Client: What surface does the binder cover on this YdhG-like domain-containing protein from the Terrabacteria group?

Consultant: Mostly strands and loops, where aromatic and other nonpolar side chains lie among scattered charges. The structures and binding changes we discuss are all computed, and none is measured.

Client: Here is the target: MERTNLSIESFLETVEAERLEDIQTLLKLGTELTLKEPKMWGTIVGYGSLHYKYKTGHEGDMPLFGFANRKNAITLYLSYDLEQYEILMDLGKYKIGKSCLYIKKLSDIDMDVLKELIQLGIKETLELDFITDNEERI

And the starting minibinder, 92 residues long: QKKKKKKKKKKLRALKQYVFFLFFGYSMEFDDDDDDDDDGVRRKLRAVKEMRKLLRSFYRVNFANDDDDDDVKSYYSSSMESIQSMGKAALQ

This is the structural model for those sequences.
Amino acid sequence: MERTNLSIESFLETVEAERLEDIQTLLKLGTELTLKEPKMWGTIVGYGSLHYKYKTGHEGDMPLFGFANRKNAITLYLSYDLEQYEILMDLGKYKIGKSCLYIKKLSDIDMDVLKELIQLGIKETLELDFITDNEERI
Amino acid sequence: QKKKKKKKKKKLRALKQYVFFLFFGYSMEFDDDDDDDDDGVRRKLRAVKEMRKLLRSFYRVNFANDDDDDDVKSYYSSSMESIQSMGKAALQ
Repeated sequence: MERTNLSIESFLETVEAERLEDIQTLLKLGTELTLKEPKMWGTIVGYGSLHYKYKTGHEGDMPLFGFANRKNAITLYLSYDLEQYEILMDLGKYKIGKSCLYIKKLSDIDMDVLKELIQLGIKETLELDFITDNEERI
Repeated sequence: QKKKKKKKKKKLRALKQYVFFLFFGYSMEFDDDDDDDDDGVRRKLRAVKEMRKLLRSFYRVNFANDDDDDDVKSYYSSSMESIQSMGKAALQ
């Protein structure tokens, strides 16, 4: 998977006015929780960089945490199994996909719960034995 | 009994992890909300076909001897259905 050359500044120019505050809040939160700067990964704002390699020979790079501004929702990529975490019930109004969490607006959710879910997802991801962290730890 | 139950949980977790990486990869490459021209549709269909191939290969390598694990089979089947739905959406 190839990453694009888009800057975060160019990405922000594409964000609709009613979503801009929420996106900027997520940008600050991602840096706070990862101590890394955001980069564009194709359509996704991503933090950190991991390399995964499976026994089948399938390998690639991915961010540790990311989110996207989609037409119908802010989409967050947190964990392979968010439903394992009991605090998910306290998050608020959301939908779950195979790889992501859908939120219409941040005012629909408890931001402290979201912060904890992101931290749990980061922790579970860094514990996987088939990945290598491409970036130095802080 | 405990060992067998723990082994089943580990296997289901591994499948969920792999499915997550497949869908995350697709989402990095494609925004399904974009209006695609013919080349965009072809790229999405090729990616969907590759995702199915990769998931099938992963499943065969890791679960070929686990024919009686209903949770793993169910998750595999639903994931394949989701990938098929992505292909149908690309054609709309």

How do they meet?

Consultant: Mainly through the binder's first helix. Its Phe20, Phe21 and Phe24 rest on target residues including Tyr80, Phe130 and Met62, while its Lys16 and Asp31 form salt bridges with target Asp81 and Arg70. Every edit is to the binder, and each variant is compared with the parent, the best design so far.

Client: What does p.Gln17Glu/p.Phe21Leu/p.Phe23Trp do?

Consultant: It is predicted to weaken binding greatly. Binder Leu21 trades target Met62 and Leu128 for Tyr52 and Tyr54, while Trp23 merely keeps the contact with target Lys98. Binder Glu17 brings a charge against the target's nonpolar Leu128 and Phe130, which may be costly.

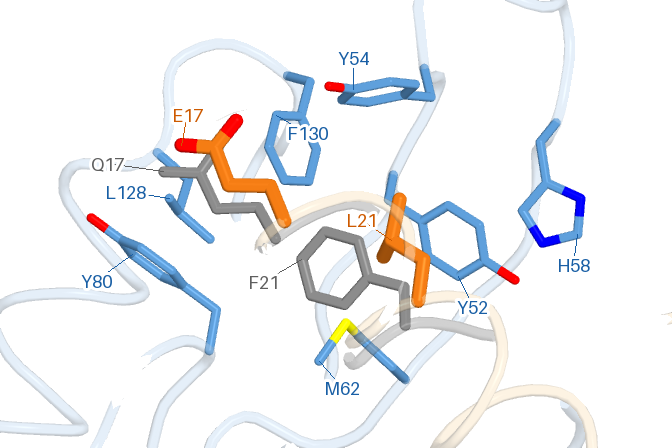
The p.Phe21Leu/p.Gln17Glu edits near target Met62, Leu128 and Phe130, with old side chains gray, new ones orange and target residues blue. In every panel, a dashed line is a polar contact in that particular model; the text follows the consensus of the predictions, so the two can differ.

Client: And p.Ala14Glu/p.Phe24Leu/p.Glu29Leu?

Consultant: The modelled interaction gets weaker. Binder Leu24 keeps target Met62 and Tyr77 but exchanges Pro63 for Met1, and binder Arg13 loses its hydrogen bond to target Tyr80. The other edited positions make no lasting contact, so those changes are the visible suspects.

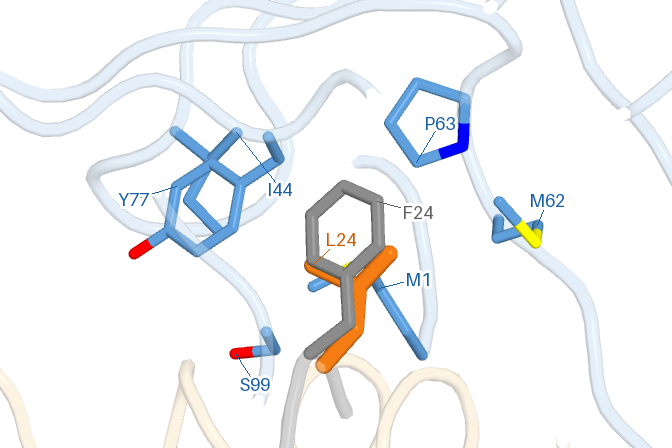
The p.Phe24Leu edit beside target Met62, Pro63 and Tyr77.

Client: How about p.Lys16Arg/p.Tyr75Leu/p.Ser79Arg?

Consultant: Predicted binding is essentially unchanged. Binder Arg16 preserves the positive charge and the salt bridge to target Asp81. Around target Lys98, binder Arg79 gains contact, while Leu75 falls out of reach and Ser78 loses its hydrogen bond.

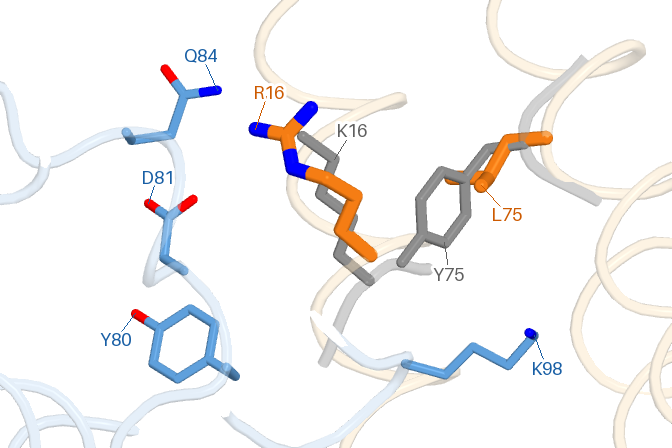
The p.Lys16Arg/p.Tyr75Leu edits with target Asp81 and Lys98.

Client: What about p.Phe21Tyr/p.Phe23Glu/p.Leu54Pro?

Consultant: The predicted effect is strongly negative. Binder Tyr21 gives up target Leu128 for Tyr52 and Tyr54, and Glu23 leaves target Lys98 to hydrogen-bond with Ser99. Binder Pro54 loses target His58, and proline may also distort the second helix. The salt bridge to target Arg70 goes too.

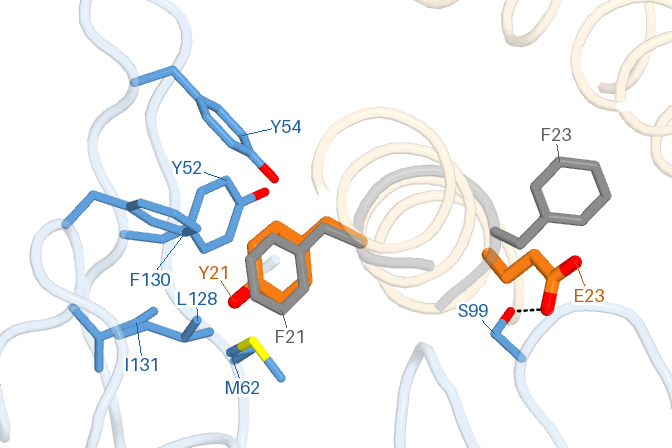
The p.Phe21Tyr/p.Phe23Glu edits with target Tyr52, Tyr54 and Ser99.

Client: What happens with p.Gln17Phe/p.Gly25Gln/p.Ser27Asp?

Consultant: This is predicted to strengthen binding, and it becomes the parent. Binder Gln17 touched only target Tyr80; with the binder shifted, Phe17 also nestles among Leu50, Tyr52, Met62, Leu128, Phe130 and Ile131, a hydrophobic pocket suited to a ring. Binder Asp27 hydrogen-bonds to target Tyr77 and, through its backbone, to Thr43 and Arg70, whereas Gln25 only grazes target Asp61. Both pocket and hydrogen bonds could contribute.

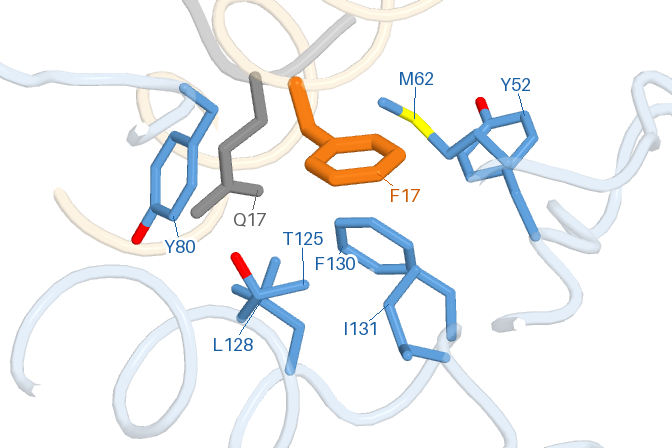
The p.Gln17Phe edit among target Tyr52, Tyr80, Leu128 and Phe130.

Client: And p.Phe24Val/p.Phe58Tyr/p.Ala90Val on that parent?

Consultant: The modelled interaction gets stronger, so these edits carry forward too. Binder Val24 keeps only target Met62, shedding Ile44, Pro63 and Tyr77. Binder Tyr58 retains target Tyr54 but not His58, and Val90 stays clear of the interface. Meanwhile, binder Phe21 gains target Tyr52 and His58, and Met28 gains target Ile44. Perhaps the smaller valine lets its neighbours settle, though its effect is not isolated.

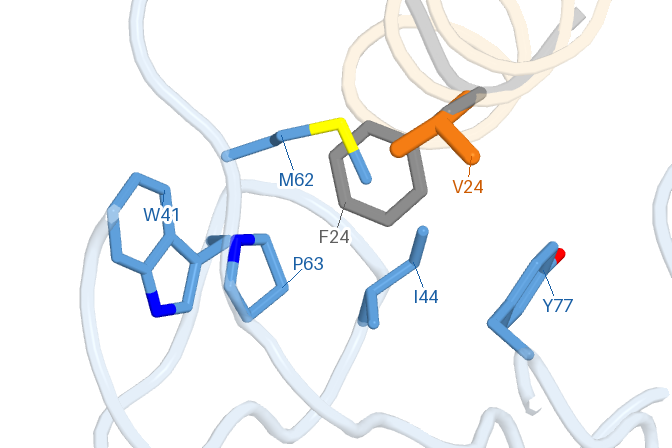
The p.Phe24Val edit near target Ile44, Met62, Pro63 and Tyr77.

Client: How does p.Phe17Met/p.Phe20Leu/p.Phe21Tyr fare?

Consultant: Predicted binding weakens sharply. Binder Met17 loses target Leu50, Tyr52 and Ile131, and Leu20 loses target Met62 and Ser79. The binder shifts, with its Tyr21 hydrogen-bonding to the backbone of target Asp61. New salt bridges from binder Arg13 to target Glu124 and Glu127 apparently cannot replace the lost packing.

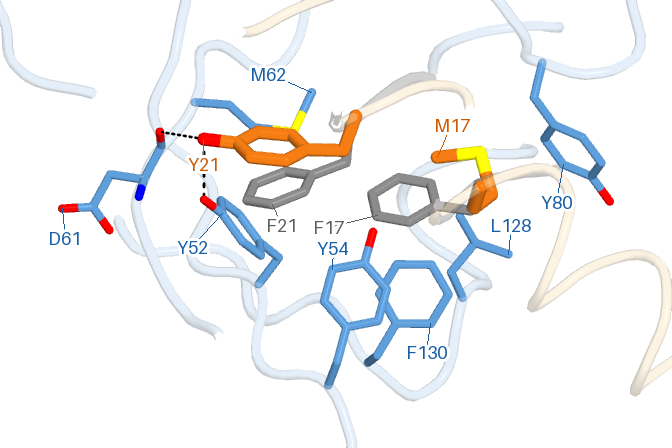
The p.Phe17Met/p.Phe21Tyr edits with target Tyr52, Asp61 and Phe130.

Client: What of p.Phe17Leu/p.Phe21Leu/p.Ser79Gln?

Consultant: Its predicted effect is negative. Binder Leu17 gains target Met62 but misses Leu50, Tyr52 and Ile131. Binder Leu21 leaves the target's His58 to Gly60 stretch, Gln79 contacts nothing steadily, and the binder moves. Being hydrophobic does not seem sufficient at these sites.

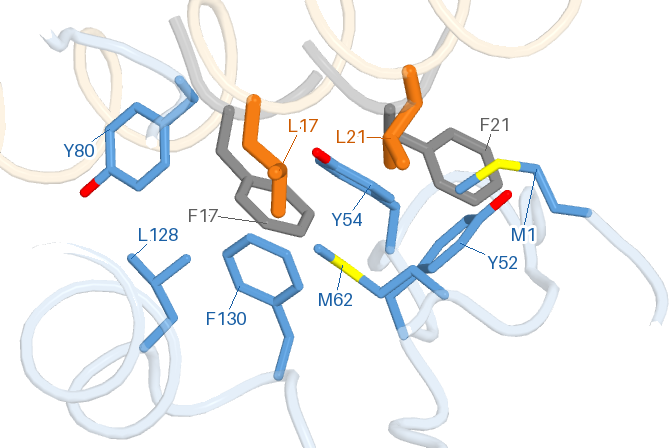
The p.Phe17Leu/p.Phe21Leu edits among target Tyr52, Met62 and Leu128.

Client: And p.Lys16Ala/p.Phe17Asn/p.Phe30Arg?

Consultant: The modelled interaction gets much weaker. Binder Ala16 cannot form the salt bridge to target Asp81, and the short Asn17 reaches only part of the pocket. Binder Arg30 adds backbone hydrogen bonds to target Arg3 and Thr43 but brings its positive charge near target Arg70. Each edit has a plausible cost.

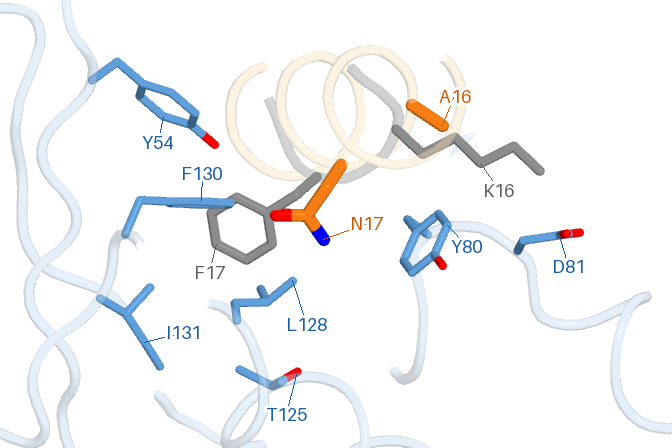
The p.Phe17Asn/p.Lys16Ala edits beside target Tyr80, Asp81 and Phe130.

Client: What comes of p.Phe23Ile/p.Asp33Glu/p.Tyr75Phe?

Consultant: The predicted effect is neutral, so the parent stays. Binder Ile23 lies against target Lys98 and Ser99 as the ring did, and Phe75 still touches that lysine without a hydroxyl. Binder Glu33 lets go of target Arg70 and Lys71, suggesting those loop contacts are dispensable.

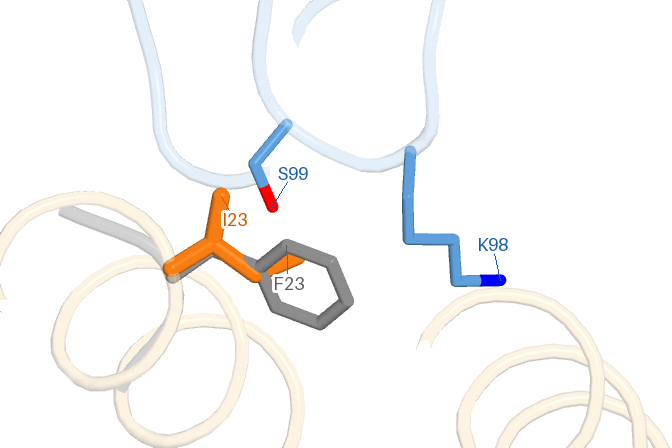
The p.Phe23Ile edit next to target Lys98 and Ser99.

Client: And p.Phe23Leu/p.Asp33Ser/p.Asp34Ser?

Consultant: That is predicted to weaken binding. Binder Leu23 also keeps target Lys98 and Ser99, and Ser33 loses what Glu33 lost, so those contacts don't explain the difference. However, binder Asp27 loses its backbone hydrogen bonds. Removing negative charge near target Arg70 and Lys71 may matter as well, although binder Asp34 had no direct partner.

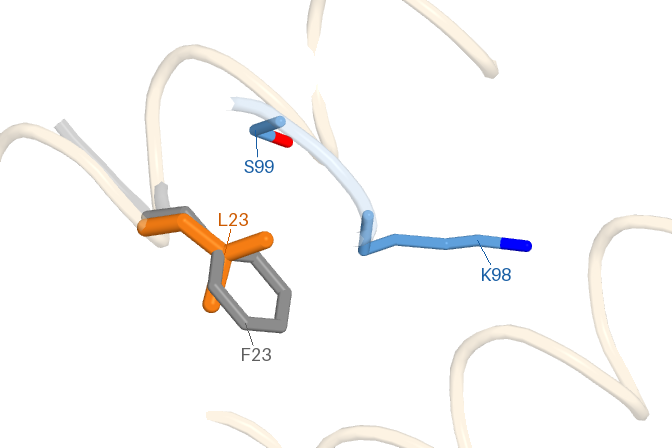
The p.Phe23Leu edit alongside target Lys98 and Ser99.

Client: Where does p.Phe23Glu/p.Val24Leu/p.Ser78Trp land?

Consultant: The modelled interaction is weaker than the parent's. Binder Glu23 hydrogen-bonds to target Ser99 but abandons Lys98, and Trp78 replaces a hydrogen bond to that lysine with simple contact. Binder Leu24 adds target Tyr77, yet Met28 loses its backbone bond to target Thr43, possibly because leucine fits less well than valine.

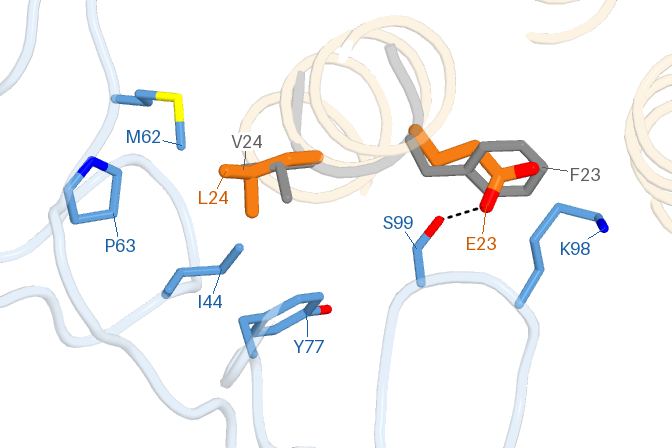
The p.Val24Leu/p.Phe23Glu edits with target Met62, Tyr77 and Ser99.

Client: What about p.Ala14Glu/p.Phe17Gln/p.Phe21Asn?

Consultant: Predicted binding hardly moves. Binder Gln17 loses target Leu50, Tyr52 and Ile131, and Glu14 sits near the like-charged target Asp129. But binder Gln17 and Asn21 both hydrogen-bond to target Tyr54, which may compensate. Neither ring appears indispensable, though the parent stays.

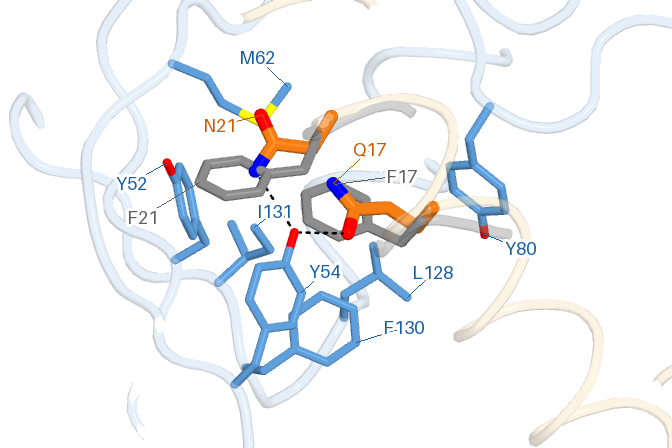
The p.Phe17Gln/p.Phe21Asn edits near target Tyr52, Tyr54 and Met62.

Client: And p.Lys16Met/p.Phe20Leu/p.Asp31Gln?

Consultant: It is predicted to weaken binding severely. The neutral binder residues Met16 and Gln31 forfeit the salt bridges to target Asp81 and Arg70. Binder Leu20 loses target Ser79, and Asp27 again loses its backbone hydrogen bonds. The missing charge pairs probably matter, but the leucine may share the blame.

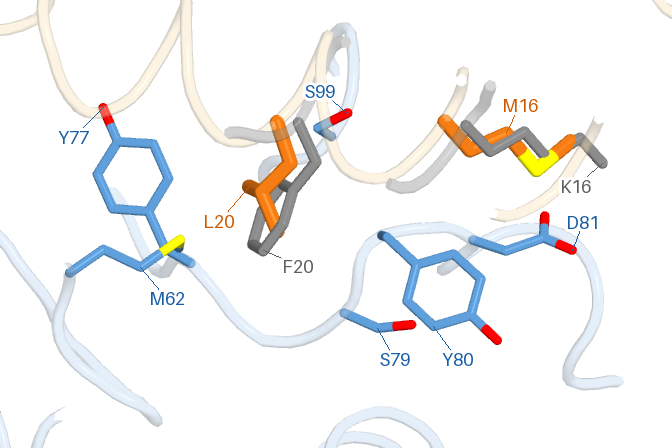
The p.Phe20Leu/p.Lys16Met edits by target Ser79, Tyr80 and Asp81.

Client: How about p.Phe17Trp/p.Met28Trp/p.Tyr58Phe?

Consultant: The predicted effect is negative. Binder Trp17 keeps the whole pocket and adds target Tyr54 and Met62, while Phe58 regains target His58. But the binder shifts, and its Trp28 loses target Trp41, Ile44 and the backbone bond to Thr43. A rigid ring may not fit where flexible methionine does.

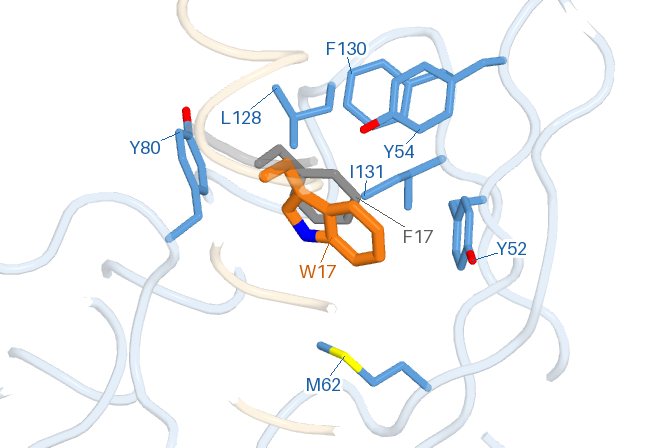
The p.Phe17Trp edit amid target Tyr52, Tyr54, Tyr80 and Phe130.

Client: What does p.Ala14Thr/p.Val19Ala/p.Phe21Met do?

Consultant: It leaves the modelled interaction about level, and the parent stands. Binder Met21 keeps target Tyr52 and His58 and adds Met62, apparently standing in for the ring. Binder Ala19 no longer reaches target Lys98, while Thr14 gains a backbone hydrogen bond to target Tyr54.

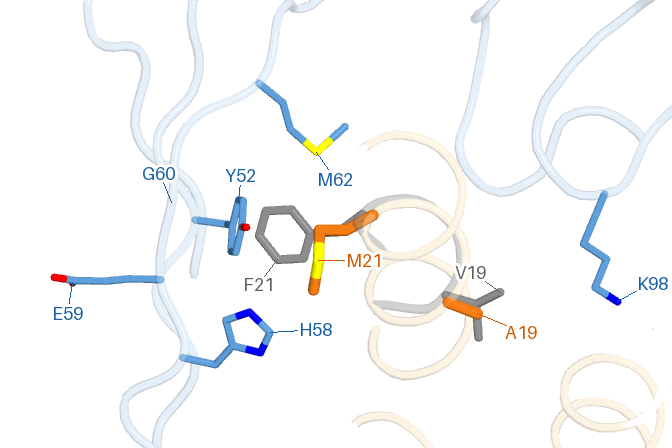
The p.Phe21Met/p.Val19Ala edits with target Tyr52, His58 and Lys98.

Client: And p.Phe17Tyr/p.Met28Tyr/p.Tyr58Val?

Consultant: Predicted binding becomes far weaker. Binder Tyr17 loses target Leu50, perhaps because its hydroxyl suits the pocket poorly. Binder Tyr28, like tryptophan, leaves target Trp41 and Ile44, and the small Val58 loses target Tyr54.

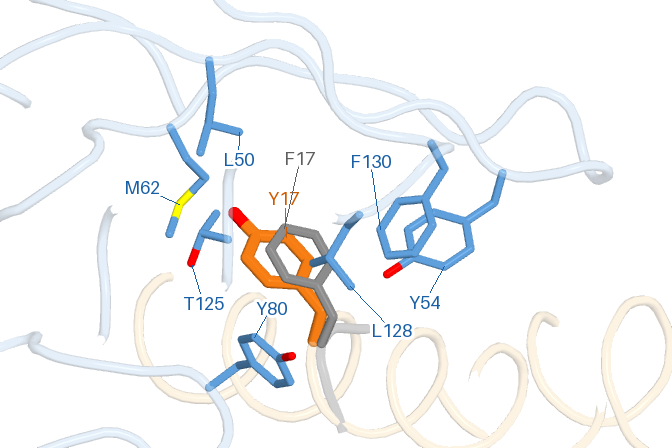
The p.Phe17Tyr edit near target Leu50, Tyr80, Leu128 and Phe130.

Client: Which design is best overall?

Consultant: The one carrying p.Gln17Phe/p.Phe24Val/p.Gly25Gln/p.Ser27Asp/p.Phe58Tyr/p.Ala90Val. It is predicted to bind more strongly than the start, with a confidently modelled interface: QKKKKKKKKKKLRALKFYVFFLFVQYDMEFDDDDDDDDDGVRRKLRAVKEMRKLLRSYYRVNFANDDDDDDVKSYYSSSMESIQSMGKAVLQ

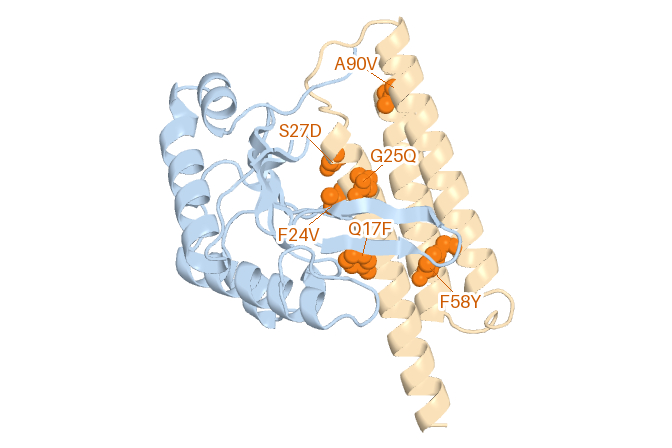
The final complex, target pale blue and binder pale orange, with side chains that differ from the start as orange spheres.

Client: So what does this target want from a binder?

Consultant: The predictions favor a mainly hydrophobic helix face with polar anchors, though edits came in groups, so individual preferences are inferred. They favor binder Phe17 in the pocket of target Leu50, Tyr52, Leu128 and Phe130, and binder Phe20 against target Tyr80. Position 21 takes phenylalanine or methionine, and asparagine is tolerated alongside Gln17, with both bonding to target Tyr54. Further along the binder, they favor phenylalanine or isoleucine at 23, compact valine at 24, flexible methionine at 28 and an aromatic ring at 58.

The favored anchors are a positive binder residue at 16 for target Asp81, binder Asp27 for target Tyr77, and binder Asp31 for target Arg70. The predictions argue against neutralizing the binder's salt bridges, leucine at 20, 21 or 24, tyrosine at 21, glutamate at 23 and bulky rings at 28.